# An antibody against an acidic face of a rhodanese-like domain

This site is rich in carboxylates, with lysines, polar loops and small hydrophobic patches between them. A binder must cover it while compensating charged and polar groups for the water they lose.

The target is a rhodanese-like domain-containing protein from unclassified Fulvivirgaceae: MIKYNLKTVLLILGVIFGYCNSAKAQSIVESVTAKELNGILEKTTDVQILDVRRPTEIVTGKIPGAANIDVAEDEFWNKFKELDKDKVYYVYGNTEGKGTSAARVMKQLGFKYVYNLKGGLKEWKSNGFELE

The starting antibody Fv is: VH: EVQLLESGGRLVQPGGSLTLSCAASGFTFRDYDMSWLRQAPGKGLEWVSGIRGFYGKTYYAASVKGRFTISRDNSKNTLYLQMNSLTADDTAVYYCAKISRDILIRNTLDYWGQGTLVTVSS VL: DIQMTQSPSTLSASVGDRVNITCRASQSVSSDLAWYQQKPGKAPKFLMYKYDKLATGVPSRFSGSGSGTEFTLTISSLQPDDFATYYCQHNKGLPYTFGQGTKVEIK

Folding the sequences together gives this model.
Amino acid sequence: MIKYNLKTVLLILGVIFGYCNSAKAQSIVESVTAKELNGILEKTTDVQILDVRRPTEIVTGKIPGAANIDVAEDEFWNKFKELDKDKVYYVYGNTEGKGTSAARVMKQLGFKYVYNLKGGLKEWKSNGFELE
Amino acid sequence: EVQLLESGGRLVQPGGSLTLSCAASGFTFRDYDMSWLRQAPGKGLEWVSGIRGFYGKTYYAASVKGRFTISRDNSKNTLYLQMNSLTADDTAVYYCAKISRDILIRNTLDYWGQGTLVTVSS
Amino acid sequence: DIQMTQSPSTLSASVGDRVNITCRASQSVSSDLAWYQQKPGKAPKFLMYKYDKLATGVPSRFSGSGSGTEFTLTISSLQPDDFATYYCQHNKGLPYTFGQGTKVEIK
């Protein structure tokens, strides 16, 4: 099993973004609104929500049922490799950018159904939806 | 350490009613989905009902839908199962179980209580 | 609903034997299969997830294989602590359903 340290993770992400921005493989990242995601959570128990924020940010609240996969941690690649790539994932950060970037990386890693939360956690909170 | 303790199982007559309780400790109860399962004497396991930690949505096996009601009191860390219109087919040991939230093992029943026996007999 | 069927219903074996328990699903559950161990008078104990991953503290003599609709639990060298009833369960969605169980007995 290949382990990545923080410097390696940041380098890989930087290279991916740089090459993807200059290459043809810039995937369109589909998004869902906070209202759509909240409706999905209410109806469905098999929902994979990924919070890509730092753990220190999680203590102030997260979307109910979200798993934290901090891209700055040495083990983040090990967790992604073990995830079922055929399931549907909803990814978010504090705002739009970090979730969109993580979703793009996941698509490039072979995940079939990845959605960014439009406006991130900020938009979720502005709608008054439940936090964990 | 996670602990689940069921109580309330007893002998009841057909058509009767009973409420089971499950006291939970060792985890943040309100965050976790919970289930009731049962095992008739000498038989296998059957999932009976589930309740979400968030949103509070409830789910029932076809065999108990309309007769059983699952609920929770997050302030008391307690799961409940109200059972009505009981029949001999409901005779079983009833277990409460915690549902894992780990993304790799979600929807597994990672901790179980010791069970409480419900007997439905004349 | 997805029906789970186990075979055999009962298996007699000696300490040191290799034991195989088969679980079949009525439709594909992909890799969403768990195993539980239950000893007489005790609650079930979580044994395996994702058909081949061990729960914490489970000895390495337990292993799993399969995919889709057919799965096997293997005990490579049966120990006295392993005489129990084993249940498979799909966790692809609700309702969760279990196999009817396989009792592993002393021969």

H: and L: mark the antibody's heavy and light chains, each numbered sequentially, and unprefixed residues are the target's. Every structure and every effect on binding here comes from computation, not experiment. Each mutant is built on, and compared with, the best design so far, called the reference.

## The heavy-chain contacts

What do H:R52K, H:Y55M and H:L104D do together? In CDR-H2, H:R52 hydrogen-bonds to the L41 backbone and rests on T45, while H:Y55 bonds to N38 and covers L41 and E42. In CDR-H3, H:L104 lies against E82. The mutant ranks lower and has no reliable pose. Losing the tyrosine ring or placing aspartate beside E82 could each be costly.

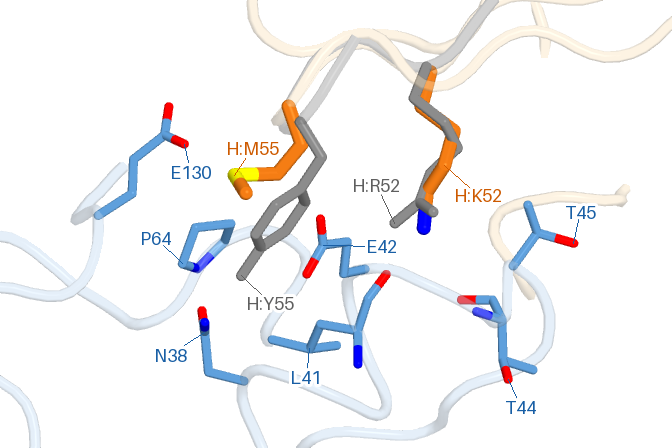
H:Y55M and H:R52K overlaid on the reference pose near N38, L41, E42 and T45, with old side chains gray, new ones orange and target residues blue. Dashes in these pictures mark polar contacts in a single prediction; a bond that most other predictions lack is treated as absent in the text.

How do H:R52H, H:R101H and L:L94N fare? H:R52 contacts L41 and T45, H:R101 forms a salt bridge with E132 near the like-charged K62, and L:L94 grazes T45. Predicted affinity is lower, and the placement is uncertain. Histidine, shorter and mostly neutral, probably replaces arginine poorly.

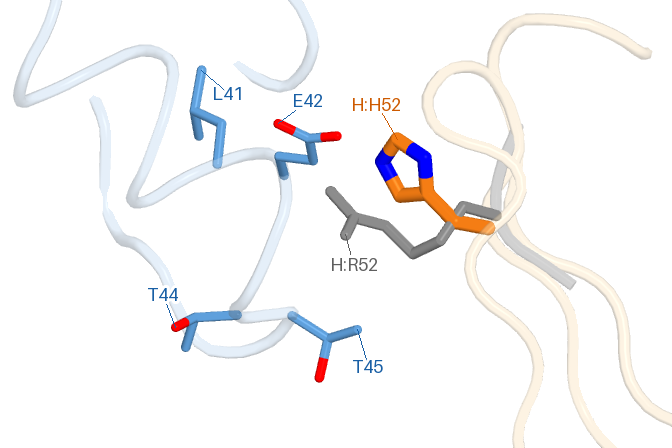
H:R52H overlaid on the reference pose beside L41, T44 and T45.

What follows from H:R101P, L:S31V and L:K92N? H:R101 pairs with E132, whereas L:S31 and L:K92 only brush D84 and D86's acidic counterpart in another loop, D46, respectively. The mutant underperforms in silico, with no dependable pose. Proline cannot form the salt bridge and may distort CDR-H3.

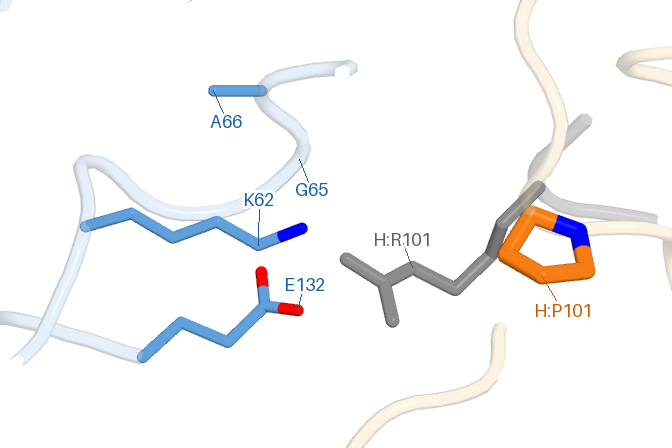
H:R101P overlaid on the reference pose near K62 and E132.

And H:F54G, H:Y59H and H:R101E? H:F54 covers P64, E130 and E132, H:Y59 leans on T45, and H:R101 sits between K62 and E132. The modelled interaction gets weaker, and no convincing pose emerges. Glutamate might suit K62 but should repel E132, and glycine gives up the aromatic packing.

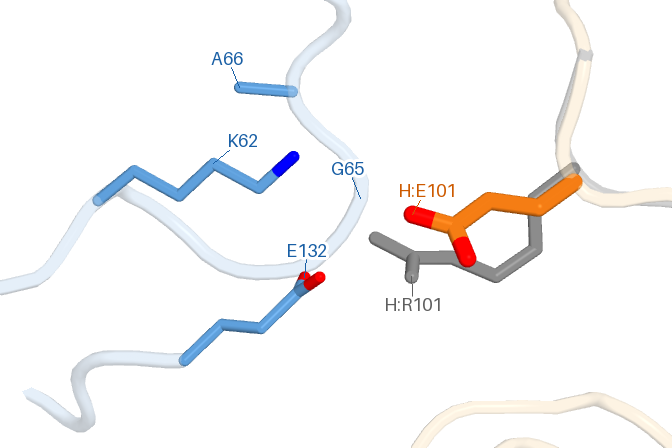
H:R101E overlaid on the reference pose near K62 and E132.

## CDR-H2 and CDR-L1

What happens with H:F54W, H:Y59D and L:S30N? The two aromatics cover the P64 patch and T45, and L:S30 just reaches D84. This mutant is predicted to bind better and becomes the reference. H:W54 keeps the same partners, H:D59 hydrogen-bonds to T45, and L:N30 bonds to D86. The new polar contacts may outweigh bonds lost from H:Y55 to N38 and from H:R106 to V47.

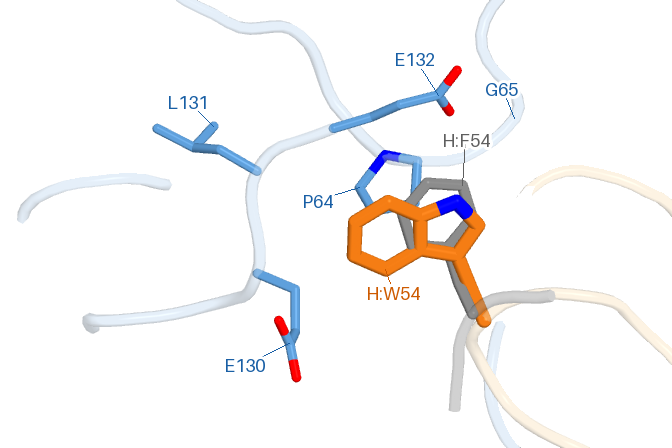
H:F54W beside P64, E130, L131 and E132.

How does the interface respond to H:D33P, H:R52N and H:L104I? H:D33 grazes T45, H:R52 now bonds to the T44 backbone and rests on T45, and H:L104 meets E82. The mutant ranks lower. H:I104 still meets E82, but H:P33 has no steady contact and H:N52 only skims L41, T44 and T45. Asparagine may be too short here.

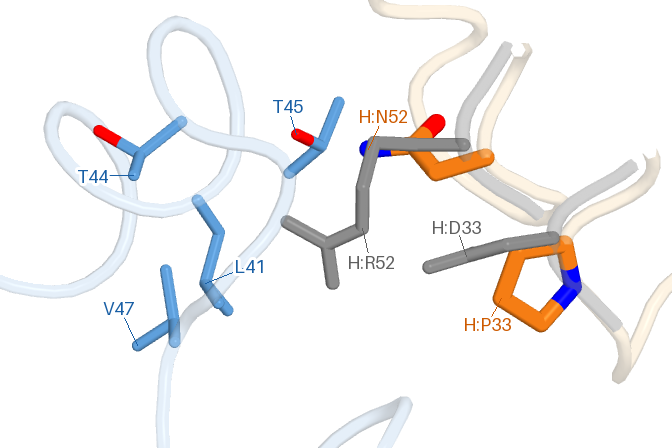
H:R52N and H:D33P near L41, T44, T45 and V47.

What comes of H:T58G and L:D32S? H:T58 has no lasting target contact, and L:D32 sits near the like-charged D84. The modelled interaction gets stronger, so both substitutions are kept. L:S32 hydrogen-bonds to D84, H:G58 brushes K43, and H:D59 gains a bond to T44. Relieved repulsion could contribute, as could a more flexible CDR-H2.

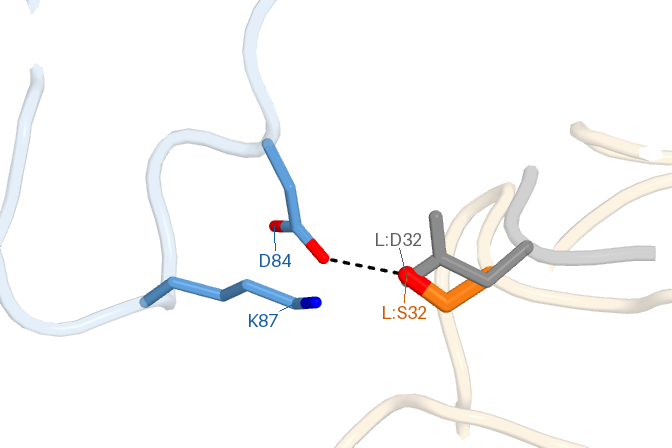
L:D32S beside D84 and K87.

What about H:R30G, H:Y55F and H:L104D? H:R30 forms a salt bridge with E130, H:Y55 again bonds to N38 while covering L41 and E42, and H:L104 lies against E82. Predicted affinity is far lower, with no trustworthy pose. Phenylalanine lacks the hydroxyl for N38 and aspartate would face E82, though neither effect is isolated.

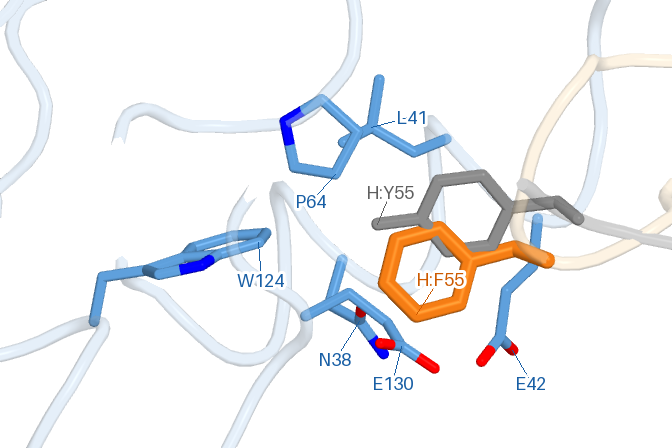
H:Y55F overlaid on the reference pose near N38, L41 and E42.

Where do H:W54Y and L:S32D leave the design? H:W54 spans P64, E130, L131 and E132, and L:S32 bonds to D84. The mutant ranks about the same, and the reference stands. H:Y54 covers only P64 and E132, and L:D32 again crowds D84 with like charge. These apparent losses do not explain the tie, although a new bond from H:R52 to the P64 backbone may compensate. Serine alone therefore cannot safely be credited with the earlier gain.

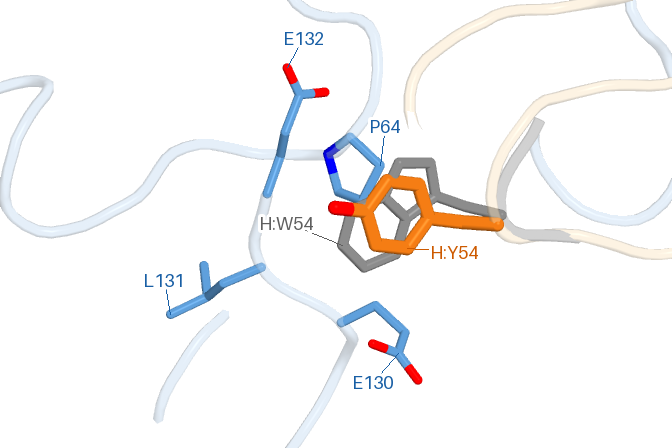
H:W54Y beside P64, E130, L131 and E132.

What is the effect of H:R52E, H:W54F and L:N30S? H:R52 lies across L41, T44 and T45, H:W54 covers the P64 patch, and L:N30 bonds to D84 and D86. The mutant is predicted to bind far worse and lacks a credible pose. Two substitutions merely restore starting residues, so suspicion falls on H:E52, which adds negative charge to face an acidic surface.

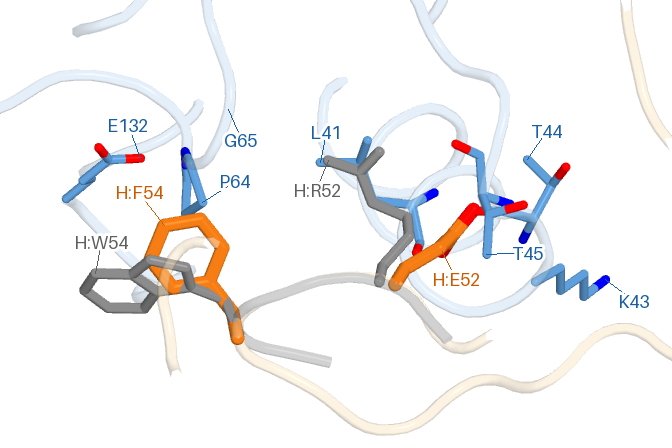
H:W54F and H:R52E overlaid on the reference pose near L41, T45, P64 and E132.

## The light-chain loops and CDR-H1

How do H:R30I, L:N91H and L:Y96R compare? H:R30 pairs with E130, the L:N91 backbone bonds to K87, and L:Y96 bonds to D46. The mutant outperforms the reference in silico and replaces it. L:H91 adds a side-chain bond to K87, and L:R96 bonds to both the backbone and side chain of T45. H:I30 makes no steady contact, so the E130 salt bridge seems dispensable and the gain probably comes from CDR-L3.

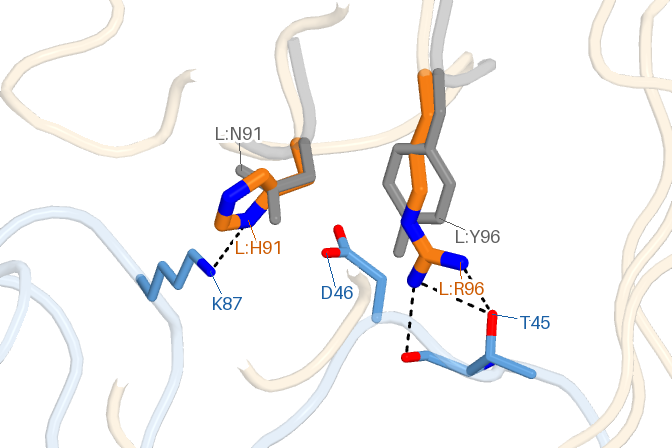
L:Y96R and L:N91H beside T45, D46 and K87.

What do H:D31K, L:K53R and L:K92R bring? H:D31 presses against the like-charged E132, L:K53 has no stable partner, and L:K92 forms a salt bridge with D86. Predicted affinity is higher, and all three are carried forward. L:R53 forms a salt bridge with E82, H:K31 only grazes E132, and L:R92 rests on D86 without the former bridge. Better charge matching at E82 and E132 is a plausible reason.

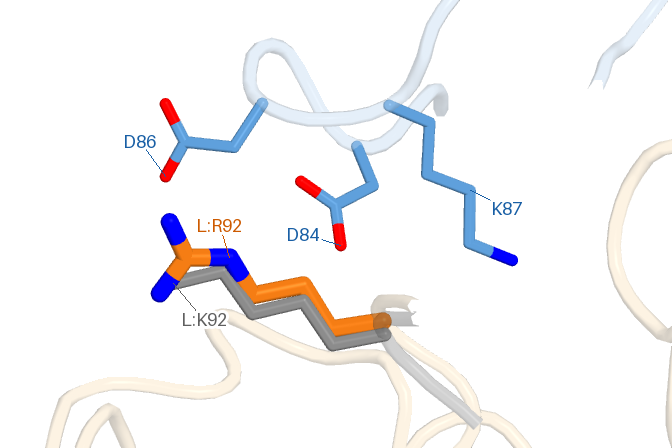
L:K92R near D84, D86 and K87.

What results from H:R101I, L:V29Y and L:N30H? H:R101 pairs with E132, L:V29 brushes D84, and L:N30 bonds to D84 and D86. The modelled interaction gets much weaker. H:I101 loses steady contact, while L:Y29 and L:H30 only skim D86. Losing polar anchors on both chains probably accounts for the drop.

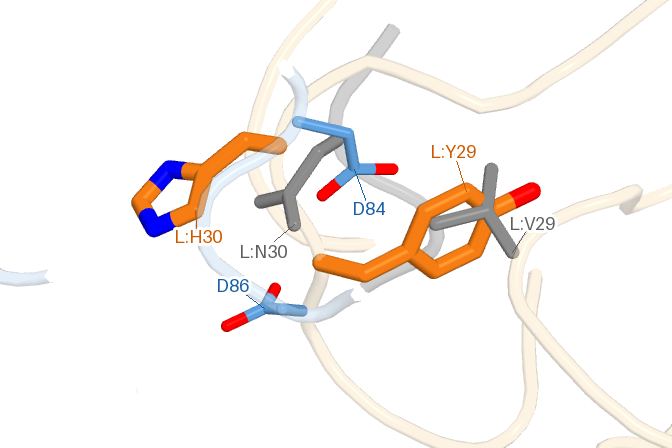
L:N30H and L:V29Y near D84 and D86.

## In and around CDR-H2 and CDR-H3

How do H:Y55F, H:G56L and H:L104A perform? H:Y55 bonds to N38 and covers L41 and E42, H:G56 has no steady contact, and H:L104 meets E82. The mutant ranks far lower. H:F55 keeps the packing but loses the N38 bond, and H:A104 falls short of E82. A new backbone bond from H:L56 to E42 apparently cannot compensate, and replacing glycine may strain the turn.

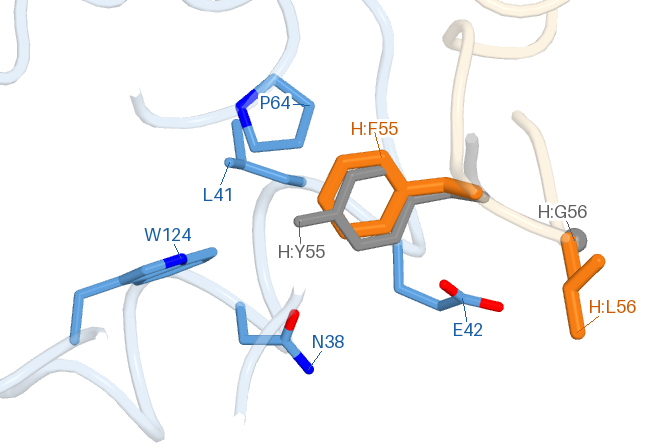
H:Y55F and H:G56L near N38, L41 and E42.

What changes with H:I99D, H:L109F and L:L33F? None of the original residues steadily touches the target. The mutant is predicted to bind better and becomes the reference. The new residues make no steady contact either, but H:R106 trades its bond to the G65 backbone for bonds to Q48 and the T45 and V47 backbones. The effect is probably indirect, through the positioning of CDR-H3.

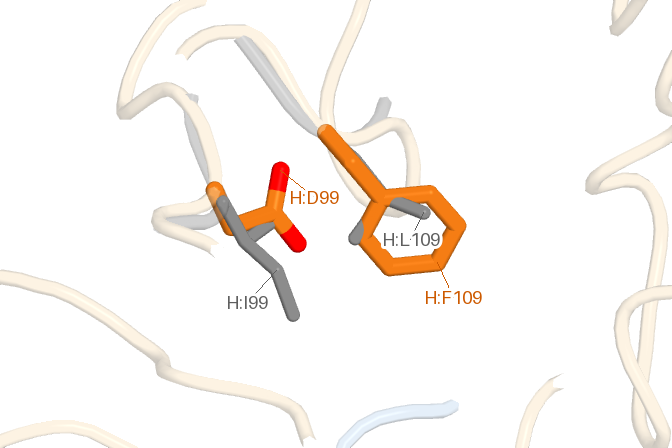
H:I99D and H:L109F, with no target residue close enough to be drawn.

## The whole interface

This last mutant is the overall best, ranking far above the start with a confidently predicted interface: VH: EVQLLESGGRLVQPGGSLTLSCAASGFTFIKYDMSWLRQAPGKGLEWVSGIRGWYGKGDYAASVKGRFTISRDNSKNTLYLQMNSLTADDTAVYYCAKDSRDILIRNTFDYWGQGTLVTVSS VL: DIQMTQSPSTLSASVGDRVNITCRASQSVNSSFAWYQQKPGKAPKFLMYKYDRLATGVPSRFSGSGSGTEFTLTISSLQPDDFATYYCQHHRGLPRTFGQGTKVEIK

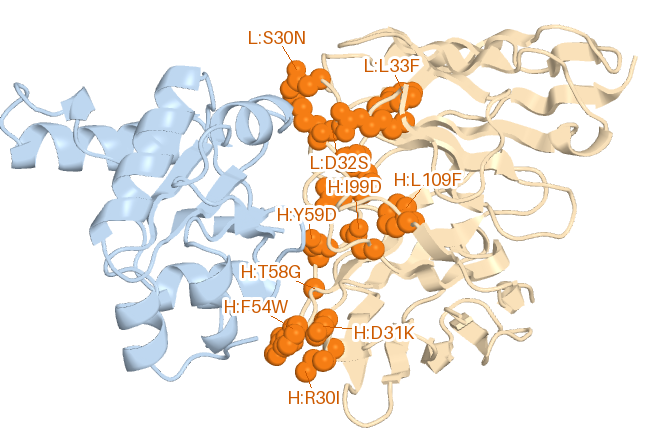
The final complex, with the target pale blue, the binder pale orange and side chains that differ from the start as orange spheres.

What does this target want from a binder? Substitutions always come in groups here, so preferences at single positions are inferences. The predictions favor hydrogen-bonding side chains around T44 to Q48, supplied by H:R52, H:D59, H:R106, H:N107 and L:R96. They favor an aromatic at H:54 over P64, tyrosine at H:55 for N38, L41 and E42, and aliphatic bulk at H:103 for L50, A67 and L83 and at H:104 beside E82.

Arginines suit the carboxylates: H:R101 meets E132, L:R53 meets E82, and in the final model L:R92 and L:R96 form salt bridges with D86 and D46. Neutral polar groups suit the D84 to K87 loop, notably L:N30 and L:H91.

The predictions argue against replacing H:R52, H:Y55 or H:R101 and against making H:104 small or acidic, since every mutant that does so ranks lower.